The nanobody in this tutorial covers a largely helical surface of the small ribosomal subunit protein uS15c from Mamiellales, where hydrophobic side chains lie among charged ones. Every structure and effect on binding described here is a prediction model's presumably reasonable guess, not a measurement.

Target: MTRPNLDDESIQMFKTGPNDTGSSSLQIALLTKRIESLTEHLLVNKKDYACQRGLRILLGQRSRLMKYLMKKDRAEYERVMDGLNLRIKSA

Starting nanobody: EVQLVESGGGLVEAGGSLRLSCVASGLTGPISALAWFRQVPGQEREFVSHIGFFGGRTYYADSVKGRFTISRDNAKNAMYLQMNELKPDDTAVYYCAARDLGSTETSADDLFDFWGQGTQVTVSS

Co-folded model of the target and the binder:
């Protein structure tokens, strides 16, 4: 297990400022990278139940942060969703 | 209700190409992950390709690497699988799968929250 790399170029766009080390926006991006890594592992190791449980925890953490951010700062939420390249408008 | 609809399957001779499409509708939130799987009757579903969260990171099973290309169009809520140099061993029902960005479901059989109904790809020699 390694400490998150806050200087990772793929994460920089999610910082809310140059000194950001813990904002909701940055945390959502970091969780997304970890979720992707666990997903790749599970695609070939379907019976790794400990990893499945860990993935569930990370998904829940990200979901709560996204809900918090959407209520607190809708514009910033939209910026983060655009950066994740996964946003789909609600009908 | 959320629906994923595959299209583009069919019969093709070995060495040919097909392009599969997967279009999502009825979504109530963002989709965080998209993948293609395939299944031959009597066998477990096999991972084919995954397109990740950062707009172009792509992953392929070794059996299709170099021949298949996954892409996505977020404006159309669509994902595509370009399949080139098809072999008889590629014959299967192809499924698209998606994970809701806000979902917490992670069971071994439901790594993805939504599944299409499948499109048949048959490669003849």
């Amino acid at each position: 297990m390694t400490r998150p790399n806050l200087d990772d170029e793929s994460i920089q766009m999610f910082k809310t400022g140059p000194n950001d080390t813990g904002s909701s926006s940055l945390q959502i991006a970091l969780l997304t990278k970890r979720i992707e890594s666990l997903t790749e592992h599970l695609l070939v190791n379907k019976k790794d139940y400990a990893c499945q449980r860990g993935l569930r925890i990370l998904l829940g953490q990200r979901s709560r942060l996204m809900k918090y951010l959407m209520k607190k700062d809708r514009a910033e939420y939209e910026r983060v969703m655009d950066g994740l390249n996964l946003r789909i408008k609600s009908a | 209700e959320v629906q994923l609809v595959e299209s583009g399957g069919g019969l093709v001779e070995a060495g040919g190409s097909l392009r599969l499409s997967c279009v999502a509708s009825g979504l109530t939130g963002p989709i965080s992950a998209l993948a293609w799987f395939r299944q031959v009757p009597g066998q477990e579903r096999e991972f084919v390709s995954h397109i990740g969260f950062f707009g172009g990171r792509t992953y392929y099973a070794d059996s299709v690497k170099g021949r298949f290309t996954i892409s996505r169009d977020n404006a159309k809520n669509a994902m595509y699988l370009q399949m080139n140099e098809l072999k008889p061993d590629d014959t299967a029902v192809y499924y698209c799968a998606a994970r809701d960005l806000g979902s917490t479901e992670t069971s071994a059989d439901d790594l993805f929250d939504f599944w299409g109904q499948g499109t048949q790809v048959t490669v003849s020699s």

Numbering runs sequentially along each chain. Initially, the binder's CDR1 loop lies against target Ile88, CDR2 covers the stretch from Thr32 to Leu43, and CDR3 reaches Leu55, Arg62 and Met66. Each step mutates the parent, the best design so far. Mutated residues always belong to the binder, and the residues they contact belong to the target.

## Step 1: positions 54 and 111

Problem: Phe54 in CDR2 rests on target Thr32 and Lys33, and Leu111 in CDR3 on Leu42 and Leu43. What do p.Phe54Ile and p.Leu111Phe do together?

Solution: The pair is predicted to stabilize the complex and gives the new parent. Ile54 contacts Ala29, Lys33, Glu36 and Leu84, with a backbone hydrogen bond to Glu36, while Phe111 meets Thr39 and target Leu55. Either hydrophobic shape may fit better.

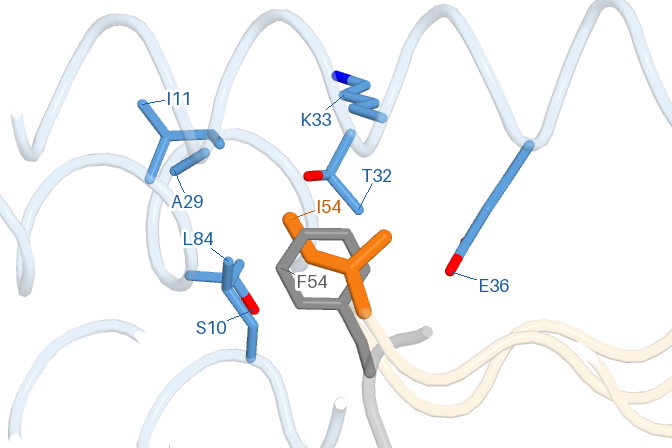
The p.Phe54Ile site, with the old side chain gray, the new one orange, and target residues including Lys33, Glu36 and Leu84 blue. Only one of the repeated predictions is pictured each time, with dashes for its possible hydrogen bonds; only those that persist from model to model count as bonds in the text.

## Step 2: position 106

Problem: Thr106 in CDR3 lies against target Gln52, Leu55 and Arg56, hydrogen bonding to the last. How does p.Thr106Val fare?

Solution: It ranks about level, so the parent stays. Valine keeps the packing but cannot make the side-chain hydrogen bond. Its extra hydrophobicity may offset that loss.

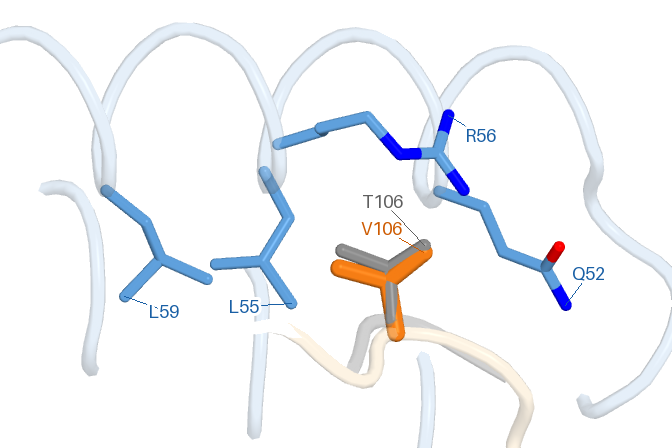
The p.Thr106Val site with target Gln52, Leu55 and Arg56.

## Step 3: positions 53 and 103

Problem: Phe53 contacts target Asn85 and Leu86, and its backbone bonds to Glu36. Ser103 grazes Leu59. What follows from p.Phe53Tyr with p.Ser103Ala?

Solution: The variant is a far poorer predicted binder, with no reliable placement, and is dropped. Burying tyrosine's hydroxyl could be costly, but so could losing serine's.

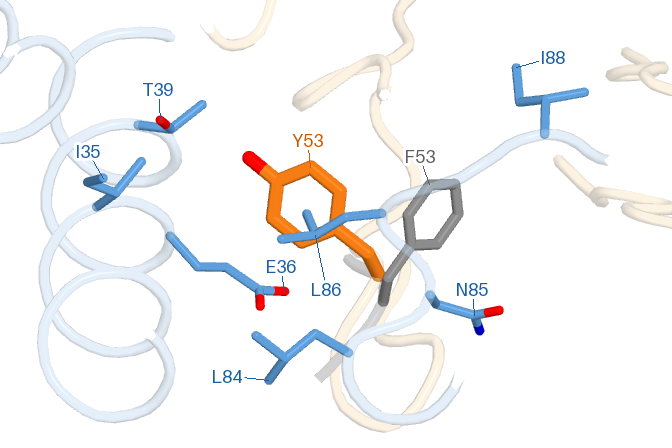
The p.Phe53Tyr site near target Glu36, Asn85 and Leu86.

## Step 4: positions 30 and 108

Problem: Pro30 in CDR1 touches target Arg87, and Ala108 in CDR3 touches Leu42 and Lys46. What is the effect of p.Pro30Ser and p.Ala108Val?

Solution: The ranking hardly moves, and the parent stands. Ser30 meets Asn85 and Val108 adds Leu43, while binder Leu27 loses Ile88 and Ser90. The gains and losses may cancel.

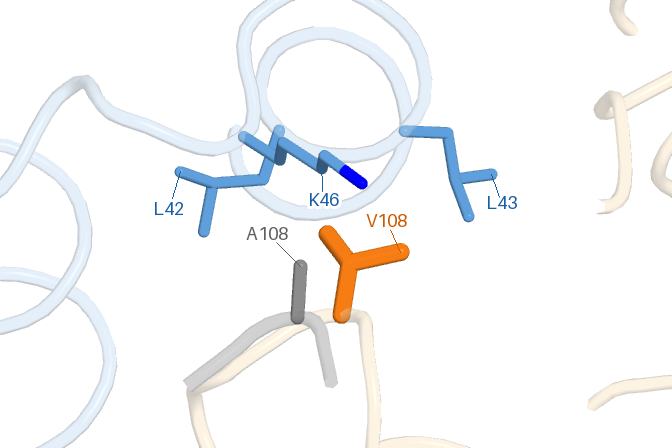
The p.Ala108Val site with target Leu42, Leu43 and Lys46.

## Step 5: positions 28, 52, 103 and 107

Problem: Thr28, Gly52, Ser103 and Ser107 only brush target Ser90, Glu36, Leu59 and Gln52, respectively. How do p.Thr28Asn, p.Gly52Gln, p.Ser103Tyr and p.Ser107His fare?

Solution: The set is far inferior by the score and is discarded. The model cannot dock it convincingly. Larger side chains may crowd the interface or distort the loops, but no single one can be blamed.

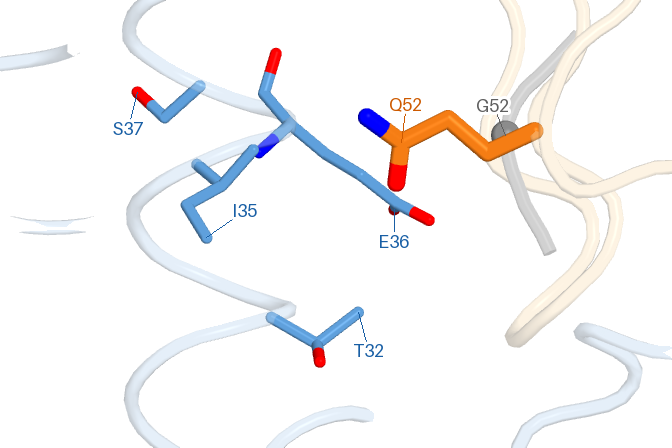
The p.Gly52Gln variant laid onto the parent's pose, near target Ile35 and Glu36.

## Step 6: positions 30, 55, 102 and 105

Problem: Pro30 touches target Arg87, Gly55 and Glu105 skim Ser10 and Leu59 respectively, and Gly102 has no steady partner. What comes of p.Pro30Ser, p.Gly55Leu, p.Gly102Leu and p.Glu105Gly?

Solution: The combination is computed to be strongly favorable and becomes the parent. The binder shifts, bringing its Leu55 onto Lys33, Glu36 and Ser37, and Leu102 onto Met66. Framework Arg72 bonds to the Ile88 backbone as CDR1 releases several contacts. Ser30 and Gly105 make little contact, so the leucines plausibly help by covering more surface, though neither is tested alone.

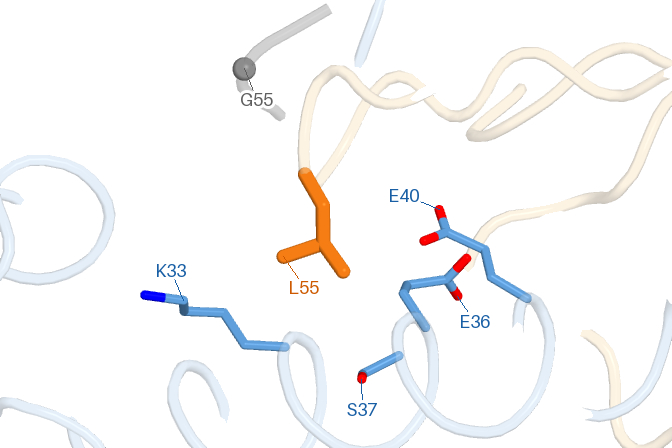
The p.Gly55Leu site by target Lys33, Glu36 and Ser37, with the old binder laid onto the new pose.

## Step 7: positions 99 and 101

Problem: In CDR3, Arg99 leans on target Thr39, while Leu101 touches Leu84 and bonds through its backbone to Arg62. What happens with p.Arg99Ser and p.Leu101Phe?

Solution: They rank much lower, leave the binding position uncertain, and are not kept. Serine lacks arginine's reach, and phenylalanine may be too bulky. Either could be responsible.

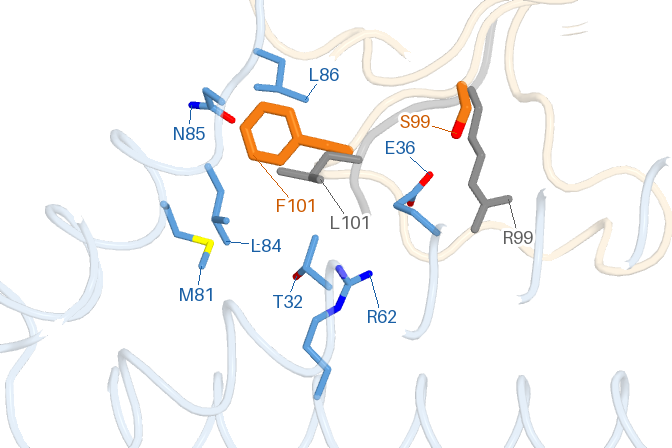
The p.Arg99Ser and p.Leu101Phe variant laid onto the parent's pose, near target Arg62, Met81 and Leu84.

## Step 8: position 103

Problem: Ser103 sits at the fringe of target Leu59 and Arg62. How does p.Ser103Arg alone compare?

Solution: It is predicted to destabilize the complex greatly, so serine stays. Arg103 scarcely reaches Leu59, and the binder moves, losing its Phe53 and Arg72 contacts with Ile88. Repulsion from Arg62 is possible. Since the alanine and tyrosine variants also fall, albeit alongside other mutations, serine may instead support the loop's shape.

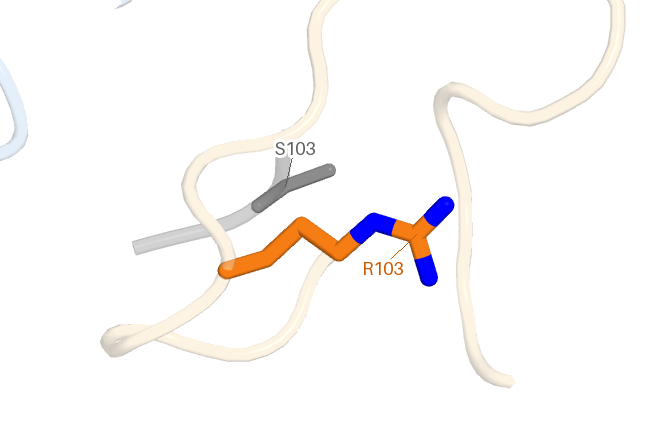
The p.Ser103Arg site, with the old binder laid onto the new pose and no target residue near enough to draw.

## Step 9: position 106

Problem: In the current parent, Thr106 rests on target Leu55 and Arg56 without a hydrogen bond. What does p.Thr106Val do here?

Solution: This time it is superior by the score and is carried forward. Valine keeps both partners, and the CDR2 backbone gains bonds to Glu36 and Arg87, although binder Tyr59 loses its bond to Glu40. Unlike in step 2, the hydroxyl has no target bond to give up, which may be why a methyl group now pays.

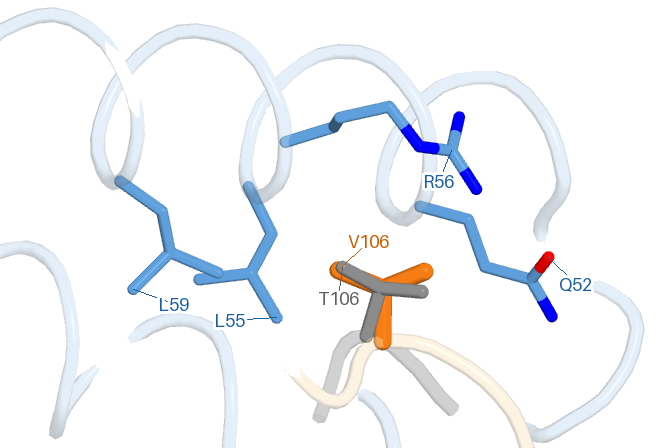
The p.Thr106Val site beside target Leu55, Arg56 and Leu59.

## Step 10: position 106

Problem: Val106 now occupies that patch on target Leu55 and Arg56. What is the result of p.Val106Pro?

Solution: The design ranks far lower, and valine remains. Proline only skims the patch, the binder shifts, and its Glu44 loses a salt bridge to Lys46. The ring probably forces the loop into a less suitable shape.

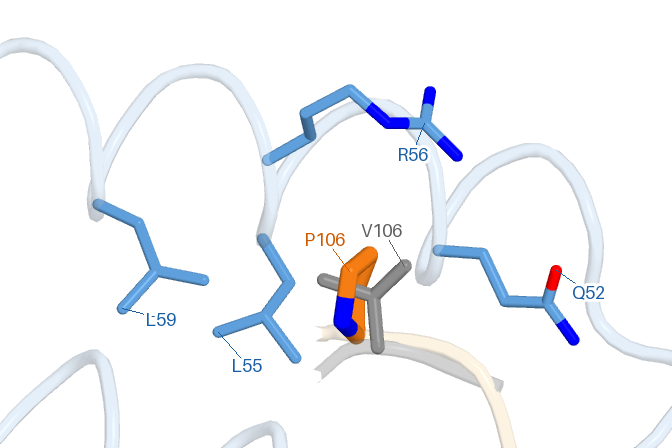
The p.Val106Pro site with target Gln52, Leu55 and Arg56.

## Step 11: positions 59 and 102

Problem: Tyr59 in CDR2 lies on target Glu40, and Leu102 spans Met66 and Met81. How do p.Tyr59Pro and p.Leu102Ile compare?

Solution: They are computed to be unfavorable and are set aside. Pro59 still meets Glu40, but Ile102 keeps only Met66, and the salt bridge to Lys46 disappears. Isoleucine's earlier branch may limit its reach, or proline may disturb the binder's backbone.

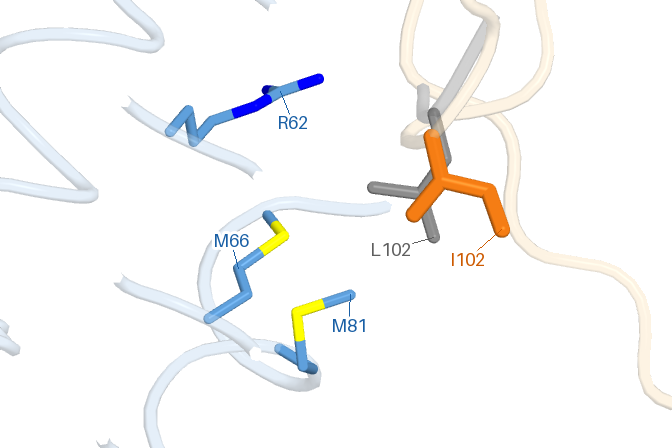
The p.Leu102Ile site with target Arg62, Met66 and Met81.

## Step 12: position 102

Problem: With Leu102 against target Met66 and Met81, what does p.Leu102Phe change?

Solution: The result is a poorer predicted binder, so leucine stays. Phe102 touches both methionines and adds Arg62. The contacts do not explain the drop, though a rigid ring may fit less comfortably.

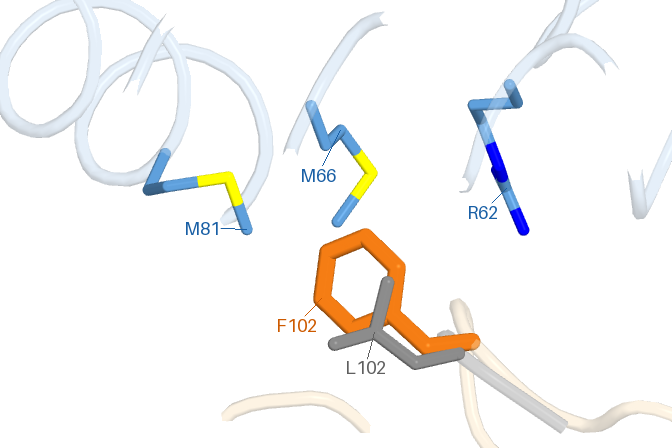
The p.Leu102Phe site among target Arg62, Met66 and Met81.

## Step 13: positions 52, 101, 107 and 111

Problem: Gly52 brushes target Glu36 and Glu40, and Ser107 brushes Gln52. Leu101 contacts Arg62, Leu84 and Ile88, while Phe111 covers Thr39, Leu42 and Leu43. What do p.Gly52Ile, p.Leu101Ile, p.Ser107Val and p.Phe111Leu produce?

Solution: The variant is markedly inferior by the score and is dropped. In a shifted pose, Ile52 presses on both glutamates, Ile101 loses Ile88, Leu111 loses Leu42, and Val107 remains peripheral. Crowding and lost hydrophobic packing could both contribute.

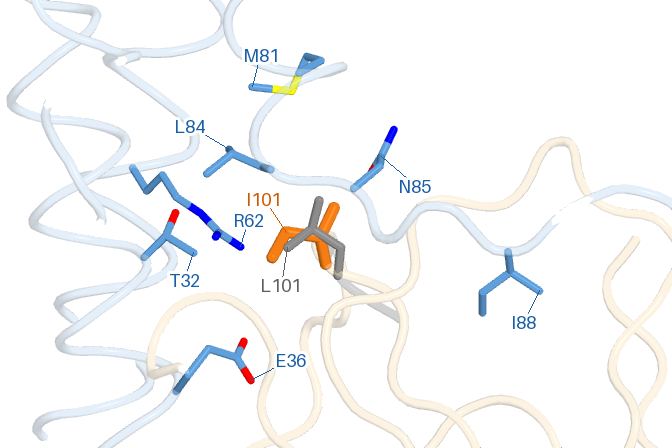
The p.Leu101Ile site near target Arg62, Leu84 and Ile88.

## Step 14: position 59

Problem: Tyr59 lies against target Glu40. What is the effect of p.Tyr59Leu?

Solution: Predicted binding is essentially unchanged, and the parent is retained. Leu59 keeps Glu40 and adds Leu43 and Val44, while binder Leu102 loses Met81. An aromatic ring seems dispensable here.

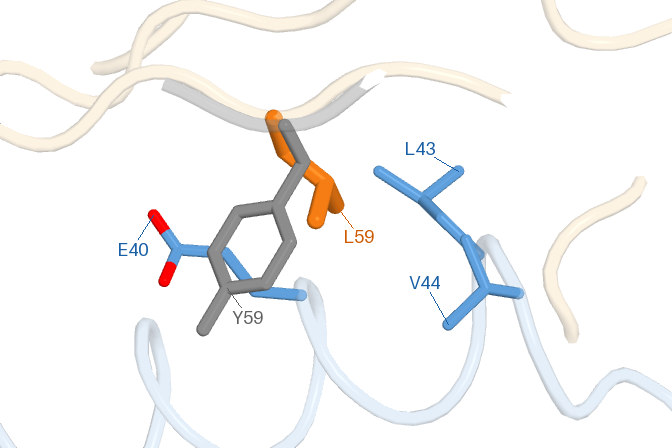
The p.Tyr59Leu site with target Glu40, Leu43 and Val44.

## Step 15: positions 29 and 54

Problem: Gly29 grazes target Asn85 and Ile88. Ile54 contacts Thr32, Lys33, Glu36 and Ile88, with backbone bonds to Glu36 and Arg87. How do p.Gly29Ser and p.Ile54Leu fare?

Solution: They are computed to be highly unfavorable and are not adopted. Leu54 trades Lys33 and Ile88 for Leu84 and Arg87, and binder residues 54 and 55 both lose their backbone bonds to Glu36. Isoleucine's shape may seat CDR2 better, although Ser29, still marginal to the interface, could strain CDR1.

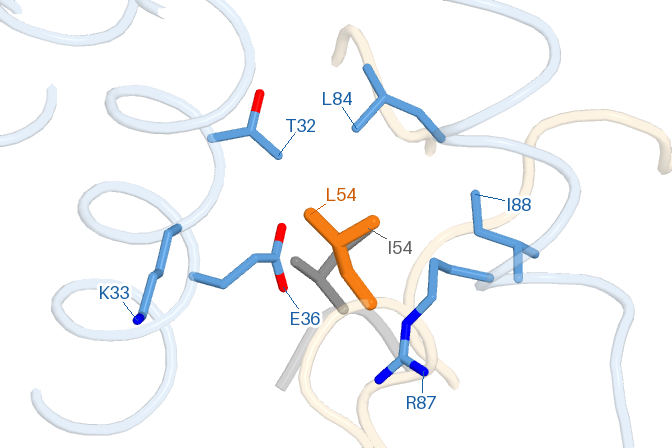
The p.Ile54Leu site among target Thr32, Glu36, Arg87 and Ile88.

## Step 16: positions 52, 53, 55 and 59

Problem: Gly52 skims target Glu36 and Glu40, Phe53 touches Ile88 and Ala91, binder Leu55 covers Lys33, Glu36 and Ser37, and Tyr59 meets Glu40. What follows from p.Gly52Leu, p.Phe53Ser, p.Leu55Ile and p.Tyr59Phe?

Solution: The set ranks lower, leaving the parent in place. The binder moves, Leu52 meets both glutamates, and Ser53 bonds to Glu36 and the Leu84 backbone. However, Ile55 retains only Glu36, Phe59 makes slight contact, and CDR2 lets go of Ile88. The new bonds apparently do not repay the lost packing.

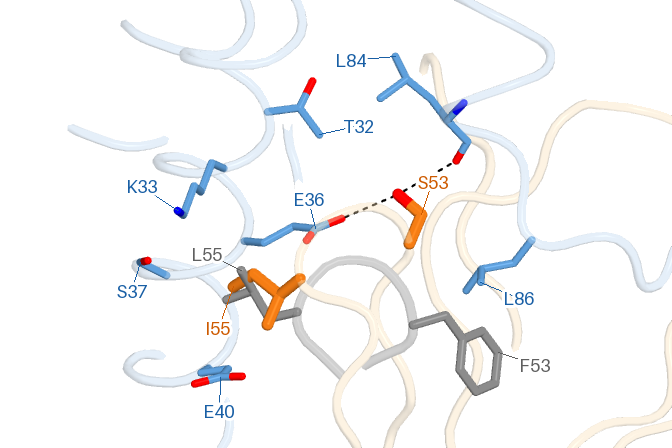
The p.Leu55Ile and p.Phe53Ser sites near target Lys33, Glu36 and Leu86.

## Step 17: position 99

Problem: Arg99 rests against target Thr39. What does p.Arg99Thr do alone?

Solution: It is predicted to destabilize the complex severely, with no trustworthy binding arrangement, and is rejected. The serine variant of step 7 behaves similarly. One packing contact hardly explains this, so arginine's length or charge may also organize CDR3 or complement the nearby target glutamates.

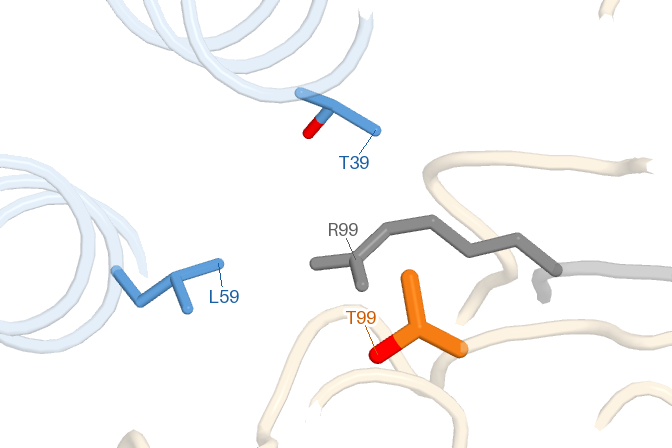
The p.Arg99Thr site with target Thr39 and Leu59.

## What this target wants

The best design comes from step 9. It ranks far above the start, has a confidently predicted interface, and carries p.Pro30Ser, p.Phe54Ile, p.Gly55Leu, p.Gly102Leu, p.Glu105Gly, p.Thr106Val and p.Leu111Phe.

Final nanobody: EVQLVESGGGLVEAGGSLRLSCVASGLTGSISALAWFRQVPGQEREFVSHIGFILGRTYYADSVKGRFTISRDNAKNAMYLQMNELKPDDTAVYYCAARDLLSTGVSADDFFDFWGQGTQVTVSS

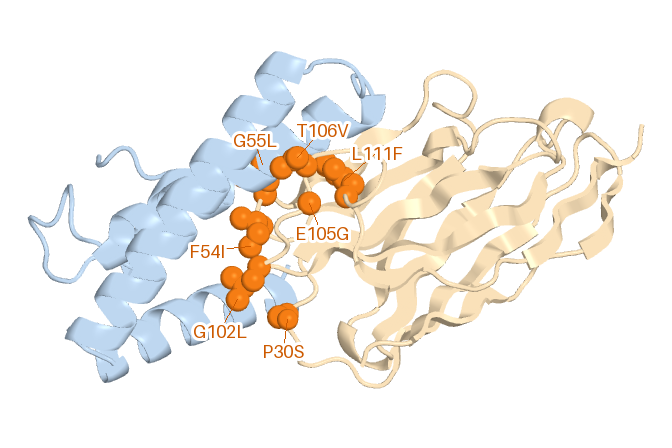
The final complex, with the target pale blue, the binder pale orange, and side chains that differ from the start as orange spheres.

The predictions favor hydrophobic side chains of particular shapes. In CDR2, Phe53 and Ile54 hold target Ile88, while Ile54 and Leu55 cover target Lys33 and Glu36 and bond to Glu36 through their backbones. In CDR3, Leu101 meets target Leu84 and Ile88, Leu102 spans Met66 and Met81, Val106 rests on target Leu55 and Arg56, and Phe111 covers Thr39, Leu42 and Leu43. Binder Arg57 and Glu44 add salt bridges to target Glu40 and Lys46, respectively, though neither is varied.

The predictions also favor keeping binder Arg99 and Ser103 despite their sparse contacts, while position 59 accepts tyrosine or leucine. They argue against threonine at 99, phenylalanine at 102, arginine at 103 and proline at 106. Enlarging Gly52, or swapping leucine and isoleucine at 54, 55, 101 or 102, also looks unfavorable, but that evidence comes only from combined mutations.